A bulky tryptophan marks this site on holo-[acyl-carrier-protein] synthase, where hydrophobic side chains mix with several arginines. The binder is a helical miniprotein of 77 residues. Every structure and binding outcome here comes from computation, and nothing has been measured.

Target sequence: MAQILGIGTDIVECLRIAQMIERHGELFITRVYTPHEIQYCQSRKAATQHFAGRWAAKEAVLKALGTGWRKGISWRDIEIRNAPGGRPSVALRGGARDVVEQLGITEMHISISHCRSHATAYALAEGPDKGSDDEEDDDELDEL

Starting binder: MKEIIELIEKMSKKEKLDFAYFLFFVYGGLGLEEQDELMEELKKMSSDEISVALGQFIEELDKYDKEELKEVLEEMA

Backbone model:
């Protein structure tokens, strides 16, 4: 059974994201979002909700890592991607990848939801199977 | 650092508060409630006091963040 090494959640008002975009434009957007994220969000109806969802997801990931400070992690080290079916996933690079490896995290799971007024996200940091170290392989062989 | 302070000092109080919000949001690593509390404190300050407080905050950032902030301030000015 896989270990849960961390969980994080965040909620953000879409208006805060809209105000940042309106007031600072590319200064804000390019400091937080990767080119791929920008292209995806700007291609969507209600683009601000998608930017807010990714903000919440990045925050949730940071919380799941347990880094109260960013600790050498850039916002763009946490990239939200969509598979060809639209399901979100996260790619971690740079400082975020380093922290993931140090903590023994094998997979980071995310979920994102938003409406007109708010976006929220969850992140779950998965570690190795507790029994995969030495002891639990037998259960799958006995499955009937 | 001196260039960053000079750019901030040229701003109006409103511009300093707009920059402060950007600074805390993007570089601060703060929760939304903490950010809101800091902004309310800054609003009570004079324009010159805000410049000092922002300079102190920026002093604690790493050199790469400081270099980026100089570019941001030049674009805002």
């Amino acid at each position: 059974m896989a270990q849960i090494l961390g969980i994080g959640t965040d909620i953000v008002e879409c208006l805060r994201i809209a105000q940042m975009i309106e007031r600072h434009g590319e200064l804000f957007i390019t400091r937080v979002y990767t080119p791929h994220e920008i292209q995806y969000c700007q291609s969507r109806k209600a683009a601000t909700q998608h930017f807010a969802g990714r903000w919440a997801a990045k925050e949730a990931v940071l919380k799941a890592l347990g880094t109260g400070w960013r600790k050498g992690i850039s916002w763009r080290d946490i990239e939200i991607r969509n598979a060809p079916g639209g399901r979100p996933s996260v790619a971690l690079r740079g400082g975020a990848r380093d922290v993931v490896e140090q903590l023994g995290i094998t997979e980071m799971h995310i979920s994102i939801s938003h409406c007109r007024s708010h976006a929220t996200a969850y992140a779950l940091a998965e570690g190795p199977d507790k029994g995969s170290d030495d002891e639990e392989d037998d259960d799958e062989l006995d499955e009937l | 650092m001196k260039e960053i302070i000079e750019l901030i000092e040229k701003m109006s109080k409103k511009e300093k508060l707009d920059f402060a919000y950007f600074l805390f949001f993007v570089y601060g690593g703060l929760g939304l409630e903490e950010q809101d509390e800091l902004m309310e404190e800054l609003k009570k300050m004079s324009s010159d006091e805000i410049s000092v407080a922002l300079g102190q905050f920026i002093e604690e950032l790493d050199k790469y963040d400081k270099e980026e902030l100089k570019e941001v301030l030049e674009e805002m000015a």

That tryptophan is target W55. Initially, binder F22, F25 and V26 on helix 2 cover a patch that includes target M20, F28 and W55, while binder D18, D36, D65 and E68 pair with target R23, R16, R70 and R31, respectively. Each trial makes substitutions in the reference, meaning the best binder so far, and is judged against it.

Problem 1. What does Y27G + D36L do to the starting design?

Solution. It is predicted to be very damaging. Binder Y27 on helix 2 only grazes target R31 and R70, but D36 on helix 3 forms a salt bridge with target R16 that leucine cannot make. Glycine may also loosen the helix. The variant cannot be placed reliably, so these explanations remain inferences.

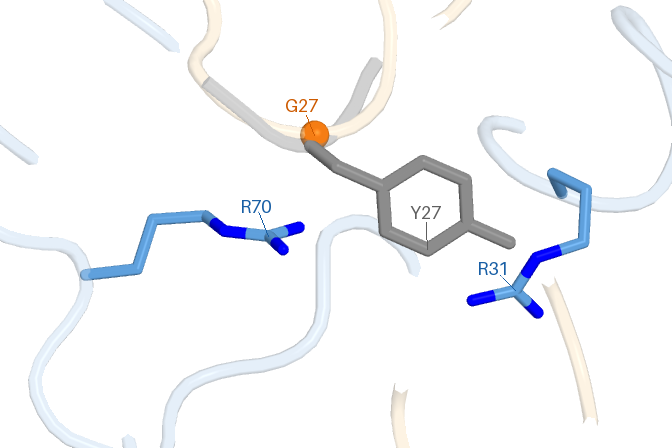
Y27G laid onto the earlier pose near target R31 and R70, with the old side chain gray, the new one orange and target residues blue. Dashes in these pictures mark polar contacts in a single prediction; the text counts only contacts that most of the models share.

Problem 2. How does A20G + F22M + D62E fare?

Solution. This variant is predicted to bind far better and becomes the reference. Like the phenylalanine, binder M22 lies against target M20, H24 and F28, but here it trades L27 for R31. Binder D18 gains a backbone hydrogen bond to target H24, and binder V26 reaches target V32, although binder Y21 leaves target M20. Flexible methionine may let helix 2 settle better. Binder positions 20 and 62 make no lasting contact, yet could contribute indirectly.

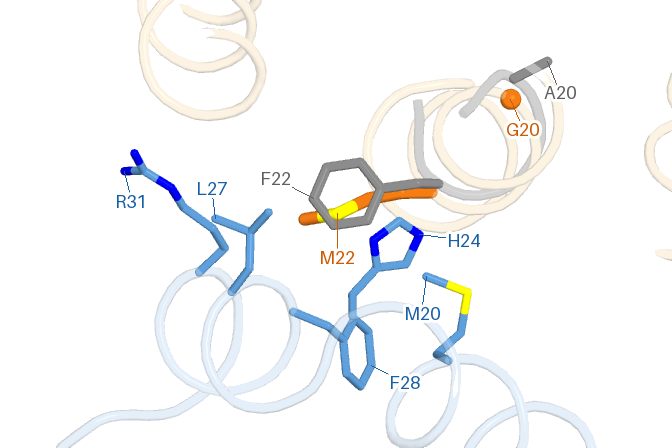
F22M and A20G with target M20, H24, L27, F28 and R31.

Problem 3. What follows from D18S + L32Y + A77Q?

Solution. The set is predicted to be advantageous and is carried forward. On helix 3, binder L32 touches only target R16. Tyrosine keeps that contact, extends to target V12 and D10, and hydrogen-bonds to D10 and W55. Binder S18 gives up the salt bridge to target R23 but retains the backbone bond to H24, while binder Q77 has no steady partner. The tyrosine's ring and hydroxyl offer the likeliest explanation, though it is not tested alone.

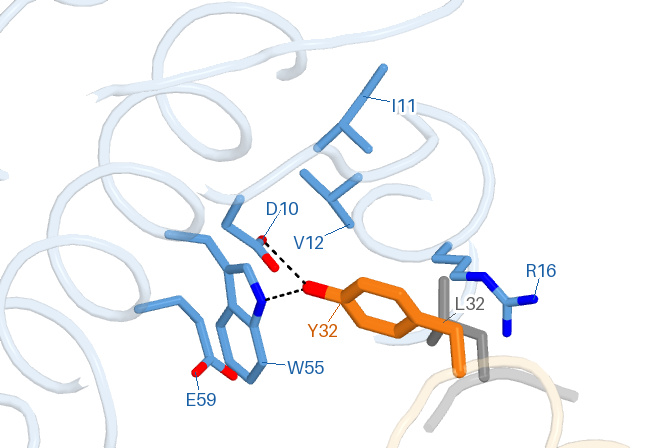
L32Y with target D10, I11, V12, R16, W55 and E59.

Problem 4. How does M22L + Y27F + E75D compare with the reference?

Solution. Predicted binding is much worse. Binder M22 now spans target M20, H24, L27, F28 and R31, whereas leucine reaches only H24 and F28. Binder F27 rests against target R31, but the shorter D75 on helix 5 loses its salt bridge to that arginine, as does binder E71. Lost charge pairing may matter, but no single cause is isolated.

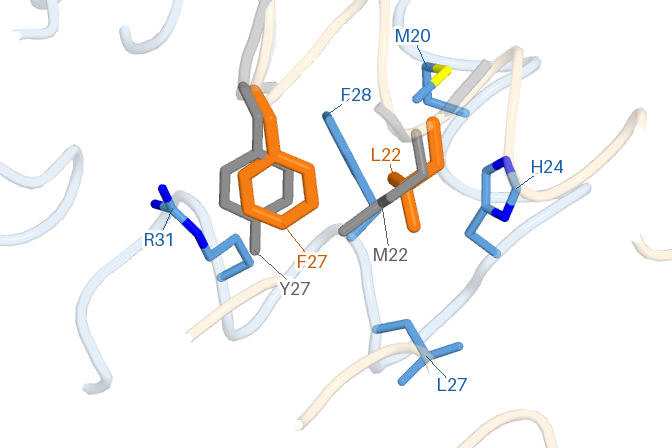
M22L and Y27F with target M20, H24, L27, F28 and R31.

Problem 5. What is the effect of F25L + Y32H + D36S?

Solution. A large loss of binding is predicted, with no dependable pose. Binder F25 normally nestles among target R16, I17, M20, F28 and W55, and leucine offers less surface to fill that space. Histidine lacks the reach of binder Y32, and serine removes the charge facing target R16. Any of these could be responsible.

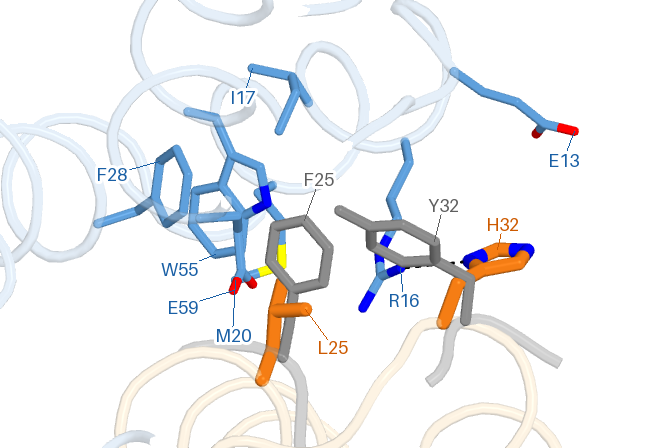
F25L and Y32H with target E13, R16, I17, M20, F28, W55 and E59.

Problem 6. Does K14E + L30I change anything?

Solution. The pair is predicted to bind better and becomes the reference. Neither binder position, 14 on helix 2 or 30 in a loop, contacts the target steadily before or after. Elsewhere, binder S18 adds a hydrogen bond to target H24, and binder E68 loses its salt bridge to target R31. A more negative binder might suit this arginine-rich site, but the contacts do not clearly explain the gain.

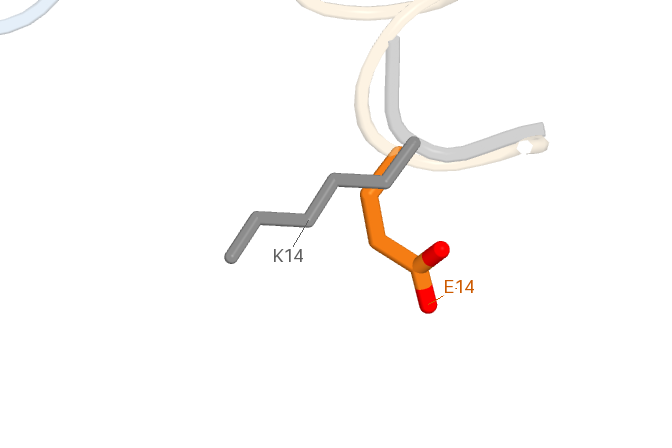
K14E, with no target residue close enough to be drawn.

Problem 7. What happens with E40A + D65I?

Solution. These substitutions are predicted to be highly damaging, and the binder's placement becomes uncertain. Binder E40 on helix 3 has no steady partner, while D65 on helix 5 pairs with target R70. Isoleucine cannot form that salt bridge, which is a plausible cause, although both changes remove negative charge.

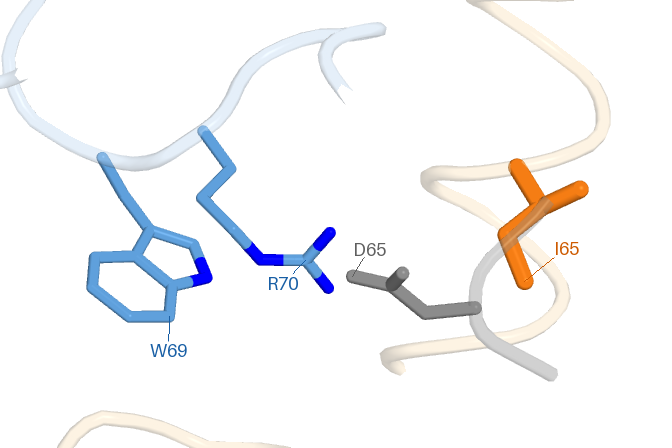
D65I laid onto the earlier pose, with target W69 and R70.

Problem 8. Where does Y32Q + E71M leave the design?

Solution. It is predicted to bind far worse. Binder Q32 touches and hydrogen-bonds to target R16 but loses the tyrosine's links to D10, V12 and W55. Binder position 71 only brushes target R31 with either side chain. Binder S18 also loses its added bond to target H24, and binder M22 leaves target L27. A polar tip without the ring seems insufficient at position 32.

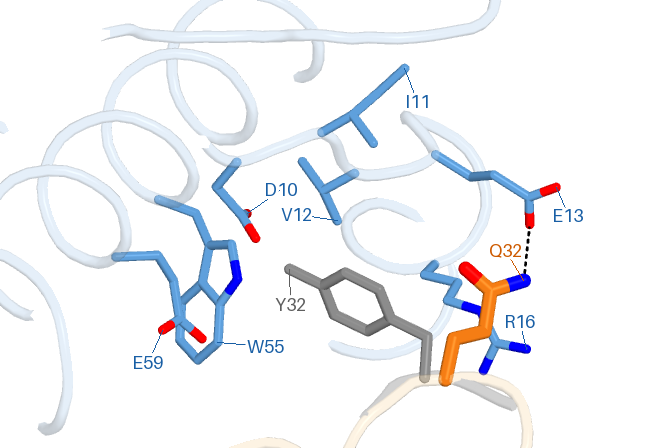
Y32Q with target D10, I11, V12, E13, R16, W55 and E59.

Problem 9. What about Y32R + V72E?

Solution. The prediction is strongly unfavorable and yields no trustworthy complex. Arginine might pair with target D10, but it removes the tyrosine ring and brings positive charge beside target R16. On helix 5, binder V72 rests against target L27, a hydrophobic partner that probably suits glutamate poorly.

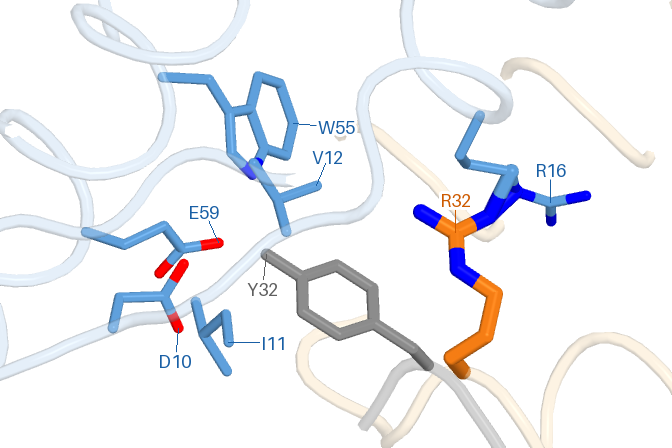
Y32R with target D10, I11, V12, R16, W55 and E59.

Problem 10. How does the binder respond to F19W + E62L + E75Q?

Solution. Predicted binding falls sharply, and the pose shifts. Binder W19 on helix 2 lies against target H24 and L27, where phenylalanine only skims H24. Binder L62 loses a faint contact with target K71, and neutral Q75 keeps target L27 but loses the salt bridge to R31. Binder Y21 moves from target R23 to R16 and M20, while binder F25 leaves R16. The larger ring may displace helix 2, so added contact need not mean a better fit.

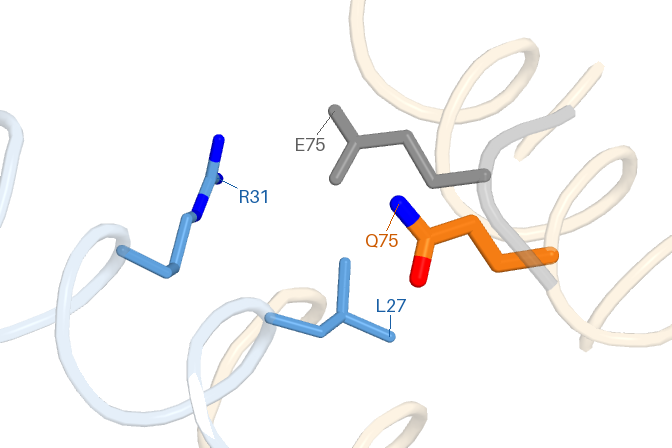
E75Q with target L27 and R31.

Problem 11. What comes of M22W + F25W + Y32Q?

Solution. The combination is predicted to be severely damaging, leaving the binding mode unresolved. Binder M22 and F25 already fit closely around target M20 and F28, so two tryptophans may crowd the patch. However, Y32Q also appears in the unfavorable trial 8, so bulk cannot be singled out.

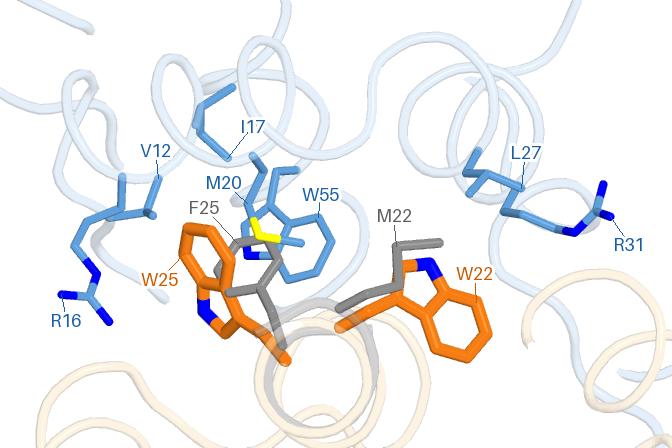
F25W and M22W with target V12, R16, I17, M20, L27, R31 and W55.

Problem 12. How does Y27H + Y32I + E75D perform?

Solution. The model predicts much worse binding. Binder I32 touches only target R16, with no hydroxyl for D10 or W55, and binder F25 loses R16. Binder H27 remains peripheral, and D75 keeps both target L27 and the R31 salt bridge this time. A new hydrogen bond from binder Y64 to target S74 does not compensate. Losing the tyrosine at position 32 is the likeliest cause.

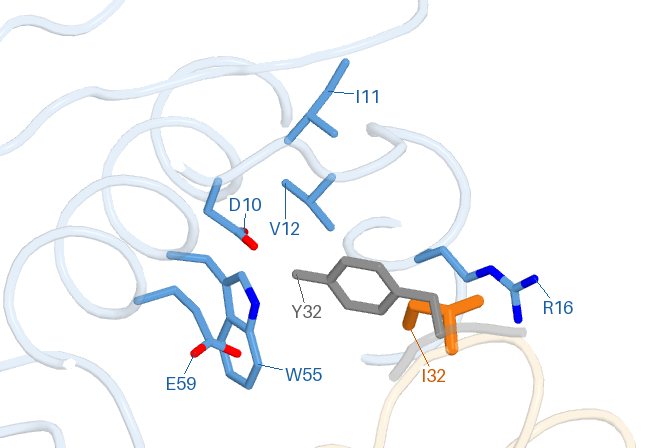
Y32I with target D10, I11, V12, R16, W55 and E59.

Problem 13. What does M22F + D36N do?

Solution. It is predicted to be markedly damaging. Binder F22 retains target M20, H24 and F28 but misses L27 and R31. Binder N36 replaces the salt bridge to target R16 with a hydrogen bond, and binder V72 loses target L27. The result fits a preference for methionine over phenylalanine, as in trial 2, but the missing charge could equally explain it.

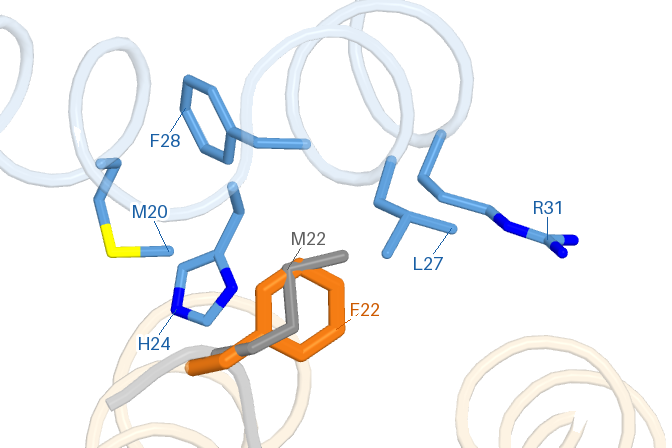
M22F with target M20, H24, L27, F28 and R31.

Problem 14. What is expected of Y21W + E62Y + E68M?

Solution. Far worse binding is predicted, without a credible pose. Binder Y21 on helix 2 leans against target R23, where tryptophan may fit poorly. Binder E62 sits loosely by target K71, and E68 by target R31 and R76, so replacing them could weaken longer-range attraction. The contacts cannot separate these possibilities.

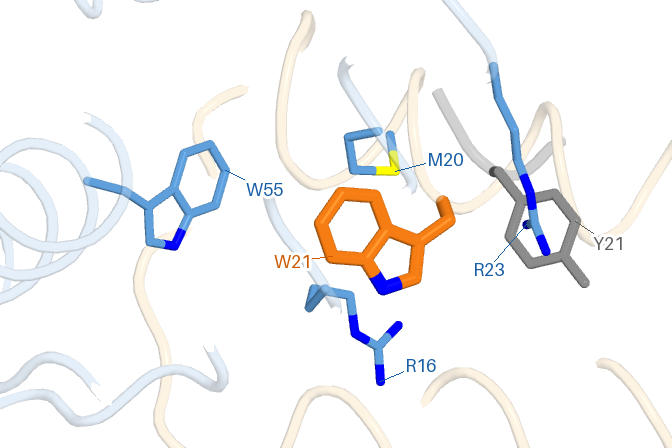
Y21W with target R16, M20, R23 and W55.

Problem 15. How does V26M + G29I + Y64F turn out?

Solution. This variant is predicted to bind worse, though the drop is less severe. Binder M26 keeps valine's contacts with target F28 and V32 and its backbone bond to W75, and adds M20. Binder I29, in a loop, settles against target W69, while binder F64 loses a slight contact with target S74. Meanwhile binder M22 loses target F28 and R31, suggesting that the longer neighbor competes for its space.

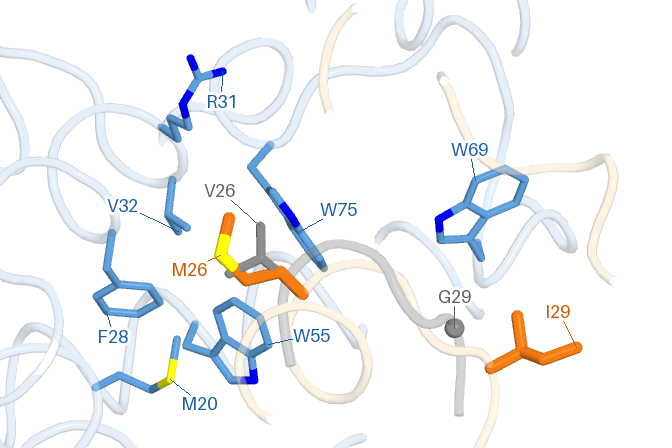
V26M and G29I with target M20, F28, R31, V32, W55, W69 and W75.

Problem 16. What results from D36E + E62Y + V72I?

Solution. The predicted damage is large. Binder E36 preserves the salt bridge to target R16, and binder Y62 gains contact with target R70 and K71. However, binder I72 moves from target L27 to R31, binder M22 also loses L27, and binder Y32 no longer lies against target D10. Even conservative lengthening may disturb the fit, though the contacts only partly explain so large a drop.

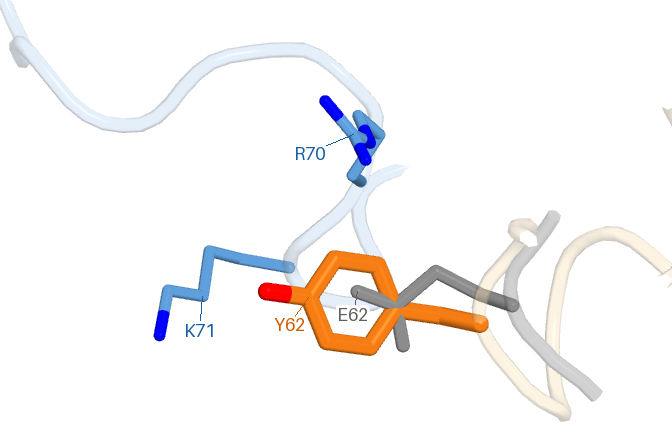
E62Y with target R70 and K71.

Problem 17. How does M22L + G31S + E62D compare?

Solution. The set is predicted to be tolerated, with little change, and the reference stays. Binder L22 again touches only target H24 and F28. In the loops, binder position 31 still has no steady partner, and D62 grazes target G72 instead of K71. Methionine's wider reach therefore seems dispensable here, which points toward Y27F, E75D or the combination as the problem in trial 4.

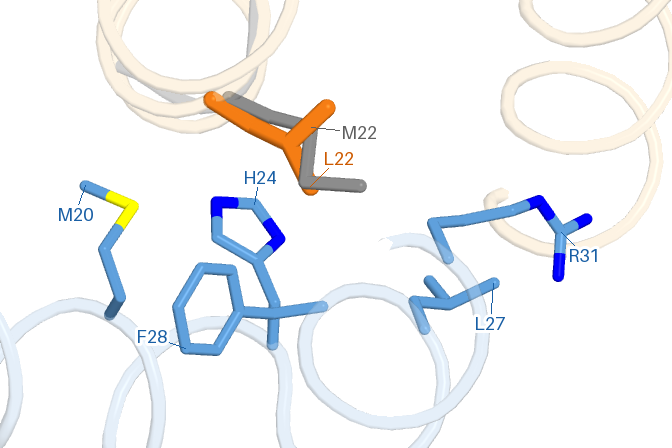
M22L with target M20, H24, L27, F28 and R31.

The best design overall comes from trial 6 and is predicted to bind far better than the start, with a confidently modelled interface. It carries K14E + D18S + A20G + F22M + L30I + L32Y + D62E + A77Q.

Final binder: MKEIIELIEKMSKEEKLSFGYMLFFVYGGIGYEEQDELMEELKKMSSDEISVALGQFIEELEKYDKEELKEVLEEMQ

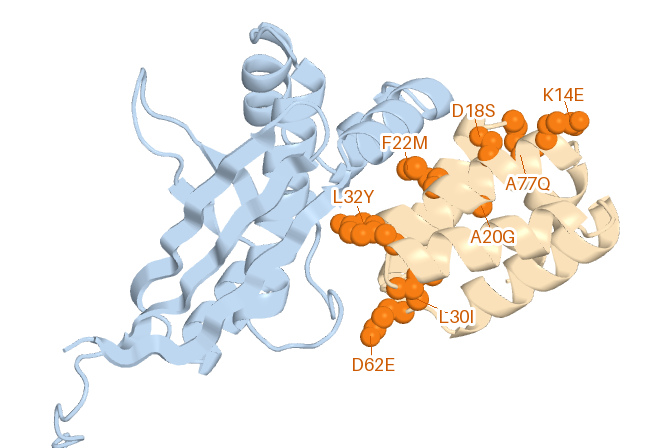
The final complex, with the target pale blue, the binder pale orange and side chains that differ from the start as orange spheres.

The predictions favor a closely fitted hydrophobic center on binder helix 2: phenylalanine at 25 against target I17, M20, F28 and W55, compact valine at 26, and methionine at 22, where leucine can be tolerated. They favor tyrosine at binder position 32, whose ring and hydroxyl suit target D10, V12, R16 and W55. Around this center, they favor binder D36, D65 and E75 pairing with target R16, R70 and R31, binder S18 hydrogen-bonding to target H24, and binder V72 and M76 covering target L27.

The predictions disfavor replacing Y32, neutralizing those acidic residues, and adding bulk along helix 2, even when it creates new contacts. Because every trial combines substitutions, these preferences are patterns across variants, and each position's own contribution remains uncertain.